Biochemist: The target is a DUF2267 domain-containing protein from Micrococcales: MRSDEFLKNVTEIGGPSDPESAAGVTRTVLDNLGKQLKGGEAADLAAQLPAELQEPLHRHGSEAPLTDDVDDFLRRLADQLGEGVDPDTARTYARAVLSTVDAAVSEGEIGDLRSQLPAGFAPLFED

The starting design is a 63-residue minibinder: QEEREREVREFAEKIEPIFKEAAKKGDIEKLSELKEILGKLESDEIYDSLYARIELVKRELKQ

The two are predicted to dock like this:
């Protein structure tokens, strides 16, 4: 999937309507997702994403994975995106990005990704 | 690594008040200048989140 197709899909699912806001939000979500993953898994997943979106995802590859539940993940995301983004908006943005990842990567890779996350993350992969 | 992290944090601290004042005034041109500056910097999670925050504010102001 190309970068422009990825960001268009993010917007269609509920992400920001303009490309630059969608790009910024997407990179921030992927950075936070990468904190939940082992480095090897983050790298494998990133290799199936557009080149422009890979670095945020594996940026934390040498760090021990976080074990935050989905509520802590969304709170962290909302804090980073600023006061104009409440937790419900952060959930919508996270779902837009993560369901696009689901559409962009192989079934084997999405299965590996989802197996590393607490069960509460499952709705974020569903559009 | 530690020096890099300090530099990123210090720069973000300098940008934050300029961003907030521009957002308060609805100064889209200043917001675009800040975004352009961030786009020239080495990639970092703090710069990515600040970029996103600036663009989200610009989006709201254009409505």
């Amino acid at each position: 999937m190309r970068s422009d197709e990825f960001l268009k899909n993010v917007t269609e699912i509920g992400g920001p309507s303009d490309p630059e806001s969608a790009a910024g939000v997407t990179r921030t979500v992927l950075d936070n997702l990468g904190k939940q993953l082992k480095g090897g898994e983050a790298a494998d997943l990133a290799a199936q994403l557009p080149a422009e979106l890979q670095e945020p995802l594996h940026r934390h590859g040498s760090e021990a994975p976080l074990t935050d539940d989905v509520d802590d993940f969304l709170r962290r995301l909302a804090d980073q995106l600023g006061e104009g983004v409440d937790p419900d908006t952060a959930r919508t943005y996270a779902r837009a990005v993560l369901s696009t990842v689901d559409a962009a990567v192989s079934e084997g890779e999405i299965g590996d990704l989802r197996s590393q996350l607490p069960a509460g993350f499952a709705p974020l992969f569903e559009d | 690594q530690e020096e890099r992290e300090r530099e990123v944090r210090e720069f973000a601290e300098k940008i934050e008040p300029i961003f907030k004042e521009a957002a308060k005034k609805g100064d889209i041109e200043k917001l675009s200048e800040l975004k352009e500056i961030l786009g020239k910097l080495e990639s970092d999670e703090i710069y990515d989140s600040l970029y996103a925050r600036i663009e989200l504010v610009k989006r709201e102001l254009k409505q």

How does it sit?

Structural biologist: Every structure and outcome here is a computed prediction, untested by experiment. The binder lays helix 3 across the target's G24 and V25. At one end, binder S43, E45 and D48 meet a charged patch including target R27, K35 and R59. At the other, binder E55 and R59 face the target's S17 to S21 stretch, and binder K35 reaches from helix 2 to target E20.

Biochemist: How does the binder's E55->A variant stack up against the start?

Structural biologist: Far ahead in predicted binding. The helix 3 glutamate sits near the target's acidic D18 and E20. Alanine probably relieves that repulsion while fitting neatly against target E20 and S21, keeping the backbone hydrogen bond to S21. Binder K58 also gains a salt bridge to E20. This becomes the parent sequence.

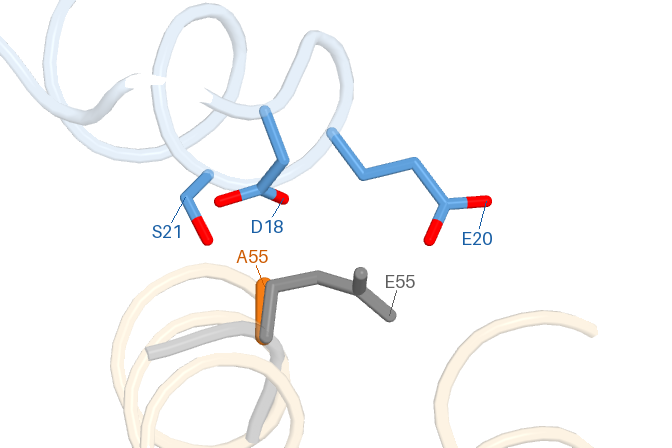
E55->A near target D18, E20 and S21, with the old side chain gray, the new one orange and target residues blue. The close-ups each come from a single predicted structure, whose polar contacts are dashed; the discussion ignores those that don't recur across predictions.

Biochemist: Does R53->E sacrifice binding strength?

Structural biologist: Yes, the predicted loss is large. Arginine on helix 3 rests against target Q80 and L81, whereas the shorter, oppositely charged glutamate leaves the binder without a reliable placement.

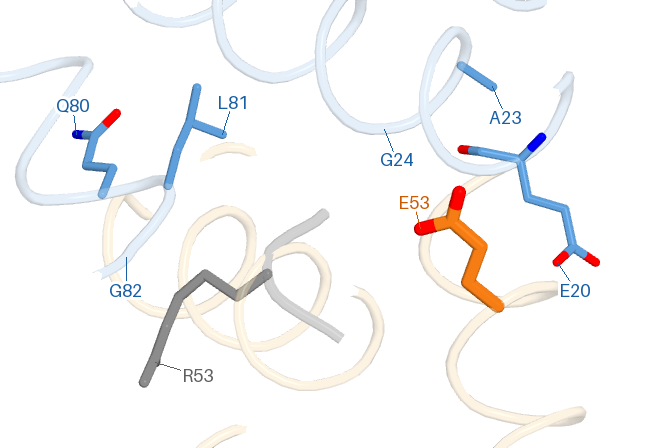
R53->E overlaid on the parent pose, with target Q80, L81 and G82.

Biochemist: What does A52->F do to binding?

Structural biologist: It is predicted to weaken it greatly. This helix 3 alanine lies against target G24, where the absent side chain allows a close approach. The variant has no convincing docking, probably because a phenyl ring cannot fit.

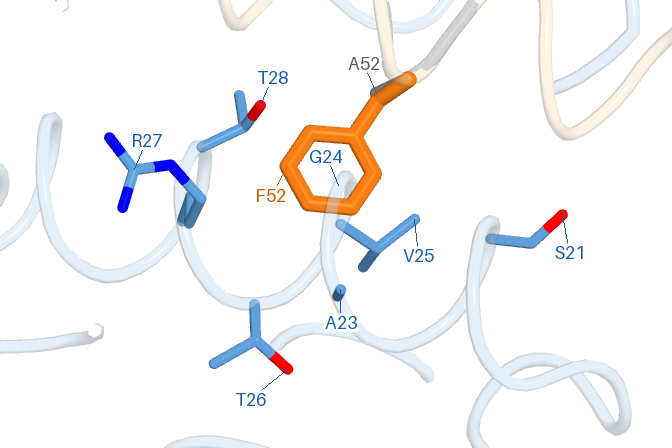
A52->F overlaid on the parent pose, with target G24 and its neighbors.

Biochemist: Is binding preserved, improved or reduced following R53->M?

Structural biologist: Sharply reduced, in the prediction. Methionine is long and flexible, yet the complex becomes uncertain, suggesting that arginine offers target Q80 and L81 more than a nonpolar stalk.

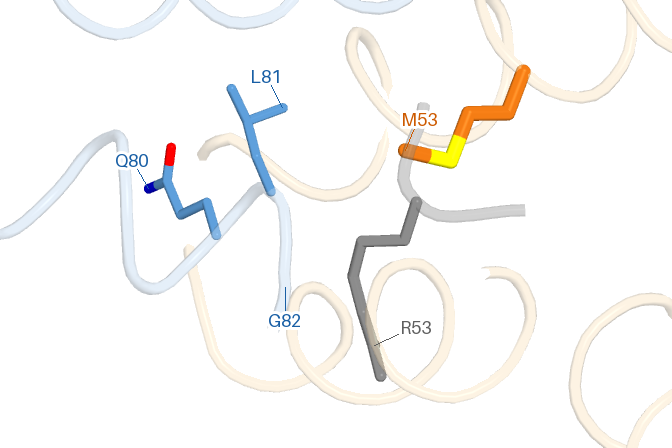
R53->M overlaid on the parent pose, beside target Q80, L81 and G82.

Biochemist: Consider L56->V. Does it raise, lower or preserve binding?

Structural biologist: It lowers predicted binding greatly. Leucine extends from helix 3 to the target's hydrophobic P16, V25 and L81. Valine gives no dependable pose, perhaps because it is shorter and less suited to a helix.

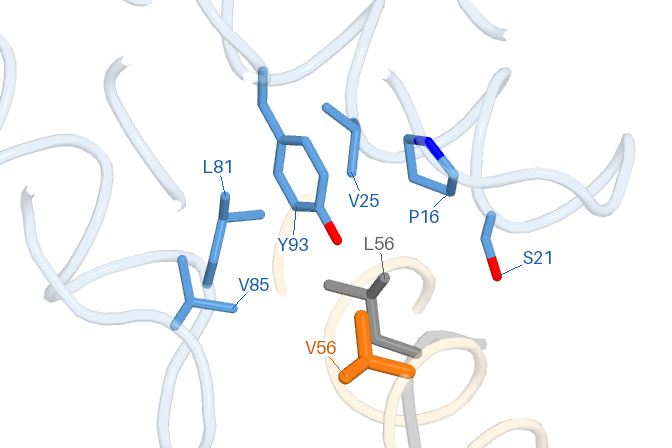
L56->V with target P16, V25 and L81.

Biochemist: How does D44->Y compare with the parent sequence?

Structural biologist: Behind it on predicted binding. Either residue in this binder loop only grazes target R59, and binder E45 gains a hydrogen bond to target Q80, so the contacts don't explain the decline.

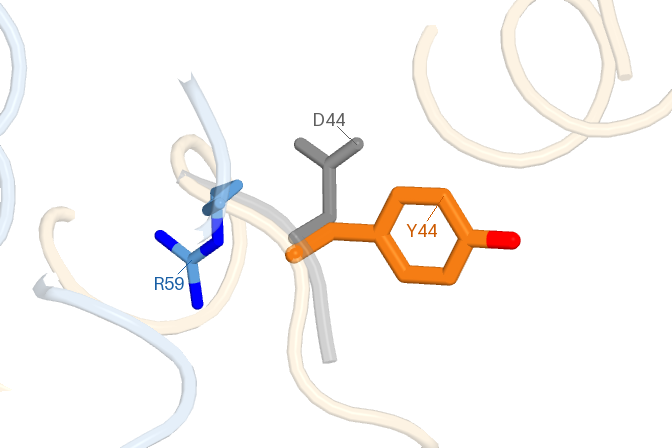
D44->Y beside target R59.

Biochemist: Does D48->E cost binding strength?

Structural biologist: Yes, a great deal, as modelled. Aspartate on helix 3 forms salt bridges with target R27 and R59. Glutamate keeps only the R59 bridge, and binder S43 loses its hydrogen bond to R27. The extra length apparently upsets this network despite the unchanged charge.

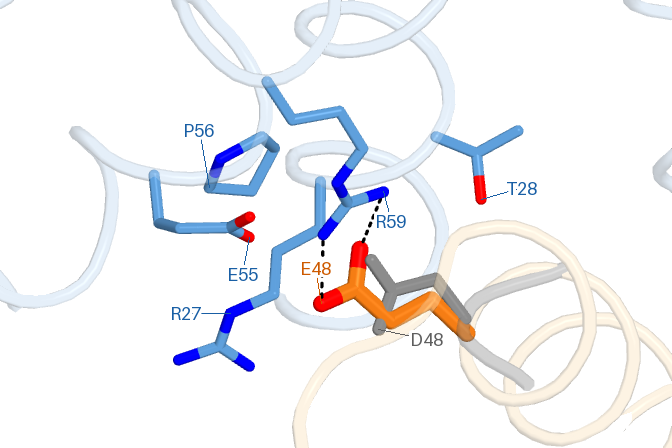
D48->E with target R27, E55 and R59.

Biochemist: What does R53->W do?

Structural biologist: It greatly weakens computed binding, and no clear arrangement emerges. A rigid indole seems a poor substitute for arginine against target Q80 and L81.

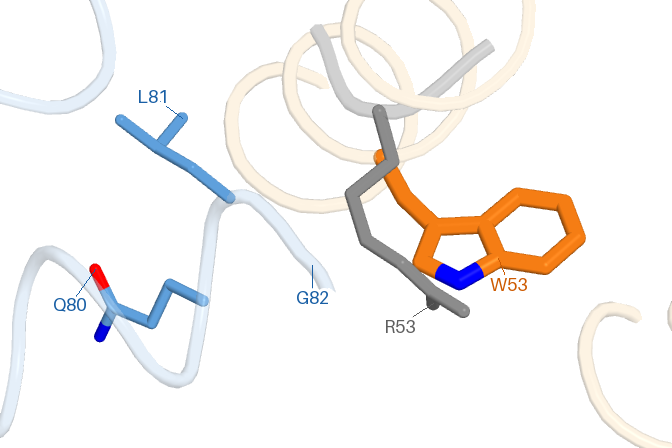
R53->W overlaid on the parent pose, near target Q80, L81 and G82.

Biochemist: Is binding preserved, improved or reduced with E45->H?

Structural biologist: Reduced, by prediction. This helix 3 glutamate pairs with target K35 and touches target D31 and R59. Histidine retains only the R59 contact. Losing the salt bridge probably outweighs escaping D31's like charge.

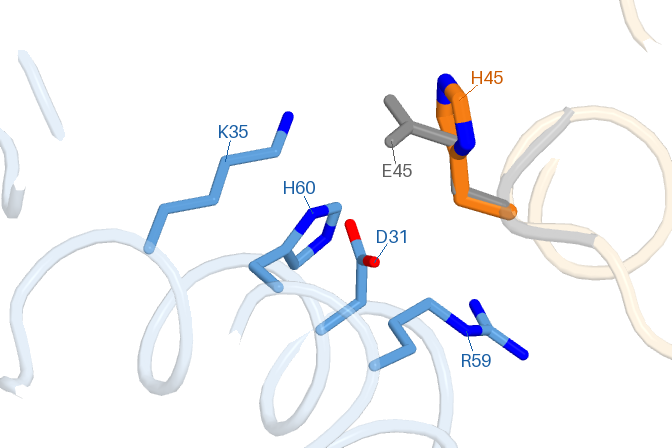
E45->H with target D31, K35 and R59.

Biochemist: Take S43->Y. Does it raise, lower or preserve binding?

Structural biologist: It lowers modelled binding steeply. The loop serine hydrogen-bonds to target R27, E55 and R59. Tyrosine leans on R27 and E55 without those bonds, presumably because its hydroxyl sits too far out.

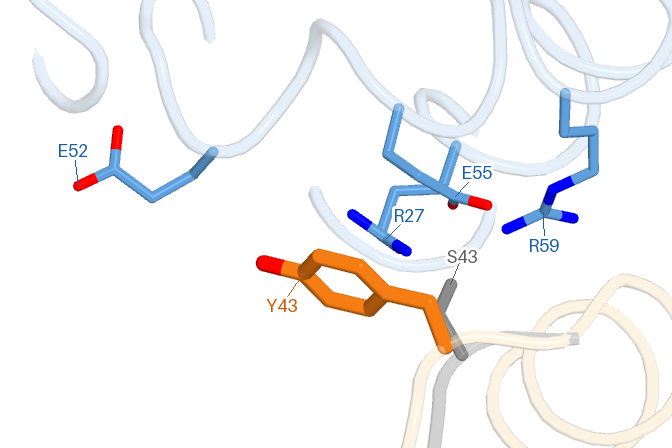
S43->Y with target R27, E55 and R59.

Biochemist: How does R53->Y stack up against the parent sequence?

Structural biologist: Far behind in the prediction, with no settled binding mode. Like glutamate, methionine and tryptophan, tyrosine may lack the combination of reach and positive, hydrogen-bonding tip that suits the surface around target Q80 and L81.

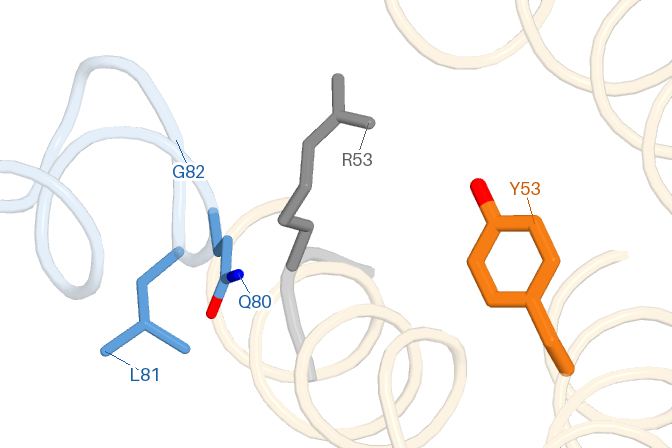
R53->Y overlaid on the parent pose, with target Q80, L81 and G82.

Biochemist: Does Y51->K sacrifice binding strength?

Structural biologist: Yes, the expected loss is large. The helix 3 tyrosine covers target E20 and G24, while lysine leaves the docking uncertain. A broad ring probably covers that surface better than a thin chain.

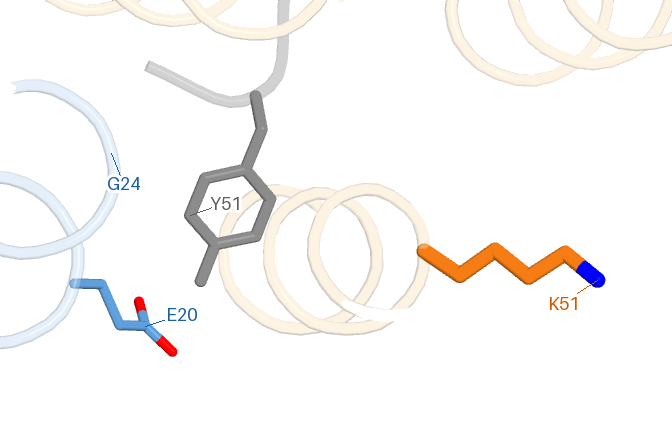
Y51->K overlaid on the parent pose, with target E20 and G24.

Biochemist: What does D48->L do to binding?

Structural biologist: It severely weakens predicted binding, leaving no trustworthy pose. Leucine branches like aspartate but cannot form its salt bridges to target R27 and R59, so charge appears to matter alongside length.

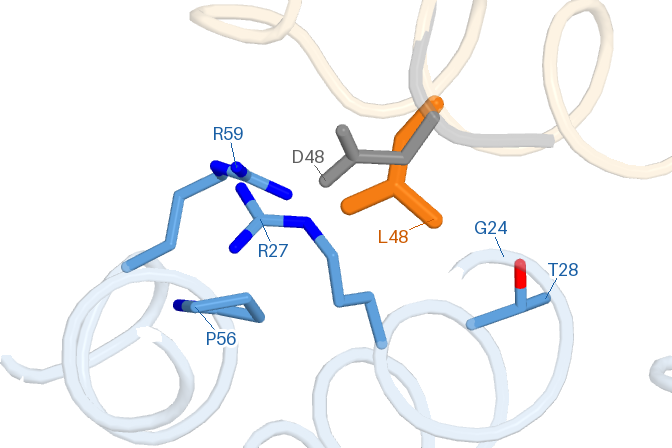
D48->L with target R27 and R59.

Biochemist: Is binding preserved, improved or reduced following the binder's R59->A?

Structural biologist: Improved, as computed, and this variant becomes the parent sequence. The helix 3 arginine touches target P16, hydrogen-bonds to S17 and pairs with D18. Alanine merely rests against D18. Those lost contacts don't explain the gain, though immobilizing and desolvating an arginine can be costly.

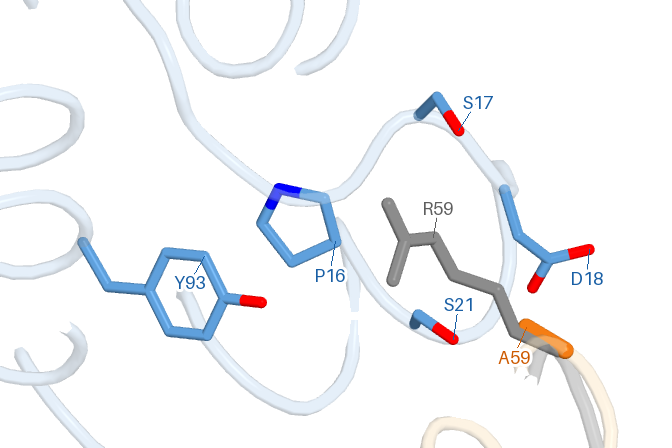
R59->A with target P16, S17 and D18.

Biochemist: Consider L56->Q. Does binding rise, fall or hold?

Structural biologist: It is predicted to fall sharply, with the binder's placement unresolved. Leucine in this parent contacts target P16, S21 and V25, a largely nonpolar patch that probably accommodates an amide poorly.

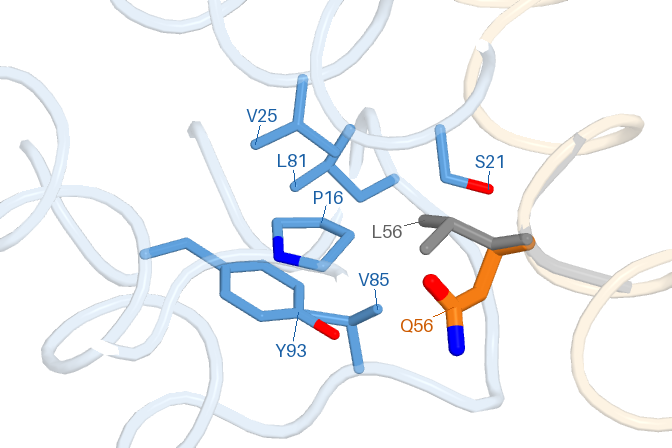
L56->Q overlaid on the parent pose, with target P16, S21 and V25.

Biochemist: How does F11->L compare with the parent sequence?

Structural biologist: Roughly level in predicted binding. Neither residue on helix 1 makes lasting contact with the target, and the mutation is not carried forward.

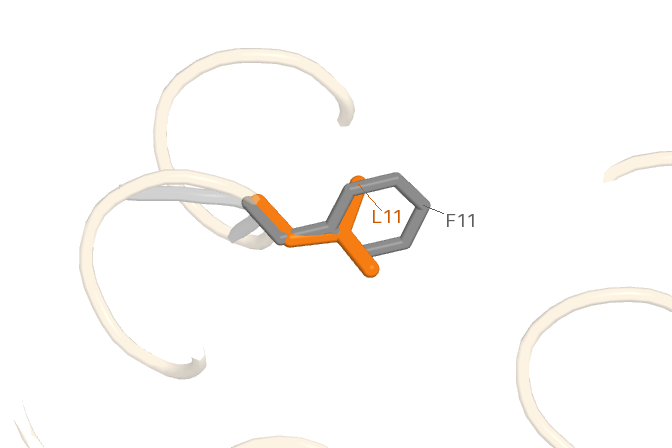
F11->L, with no target residue close enough to draw.

Biochemist: Does Y51->H give up binding strength?

Structural biologist: Yes, modelled binding drops. Where tyrosine lies against target E20 and G24, histidine only brushes E20, again suggesting that a broad ring matters.

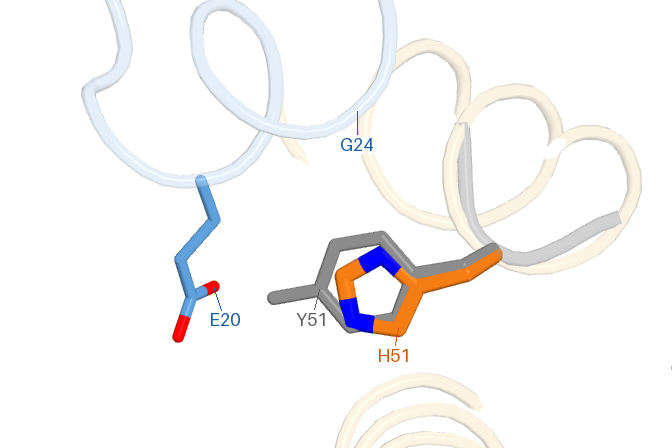
Y51->H with target E20 and G24.

Biochemist: What does the binder's K35->L do?

Structural biologist: It strengthens predicted binding and joins the parent sequence. Lysine's salt bridge from helix 2 to target E20 gives way to a glancing contact, and binder A59 loses touch with target D18. The contacts don't account for this improvement.

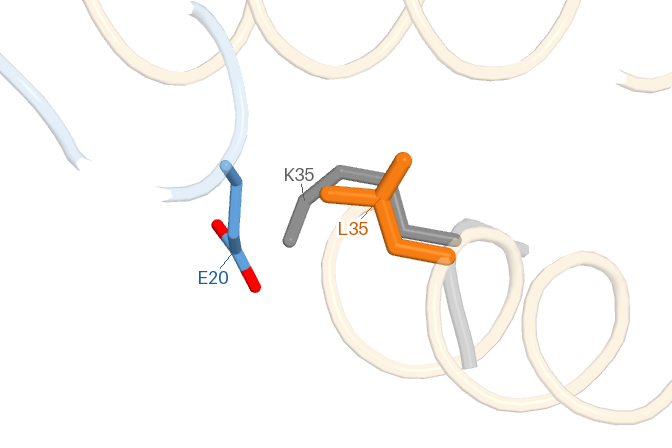
K35->L beside target E20.

Biochemist: Is binding preserved, improved or reduced following A55->K?

Structural biologist: Greatly reduced, in the prediction. Alanine nestles against target E20 and S21, whereas lysine yields no credible complex despite the acids nearby. Since alanine also beats glutamate, small size probably matters more here than complementary charge.

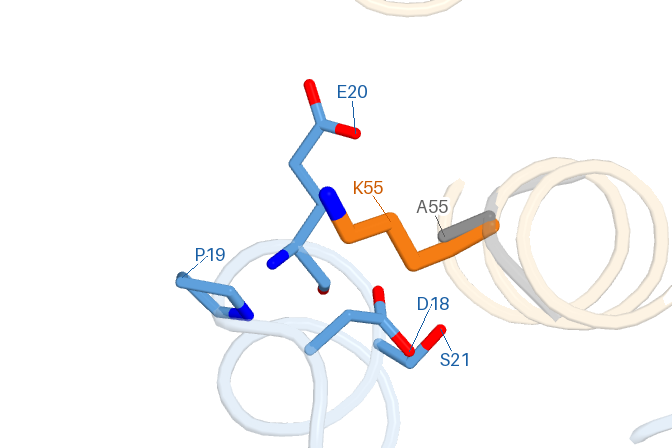
A55->K overlaid on the parent pose, with target D18, E20 and S21.

Biochemist: Which design ranks highest overall?

Structural biologist: The one combining E55->A, R59->A and K35->L, predicted to bind far better than the start, with a confidently modelled interface: QEEREREVREFAEKIEPIFKEAAKKGDIEKLSELLEILGKLESDEIYDSLYARIALVKAELKQ

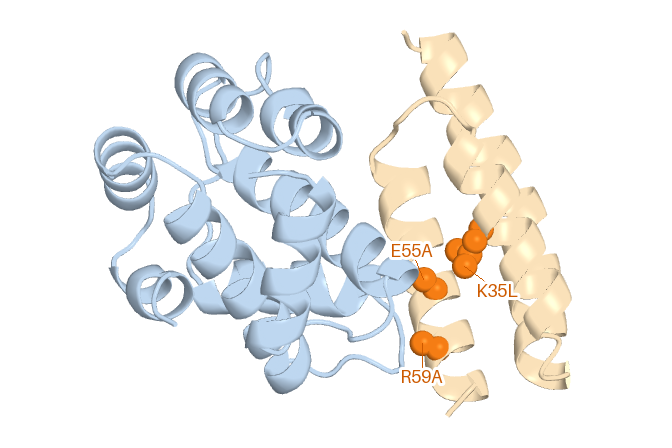
The final complex, with the target pale blue, the binder pale orange and side chains that differ from the start as orange spheres.

Biochemist: What does this target want from a binder?

Structural biologist: The predictions favor a closely fitting helix with a polar anchor. Binder S43 and D48 supply a small hydroxyl and a short acid for target R27 and R59, while binder E45 pairs with target K35. Along the binder helix, they favor a broad ring at Y51, alanine at 52 and 55, arginine at 53 against target Q80 and L81, and leucine at 56 for the hydrophobic patch around target V25.

They disfavor bulk at binder positions 43, 52 and 55, a longer or uncharged residue at 48, and a shorter or polar one at 56. At the binder's edge, leucine at 35 and alanine at 59 outrank residues that form salt bridges, so a charge pair in a model is not always worth keeping.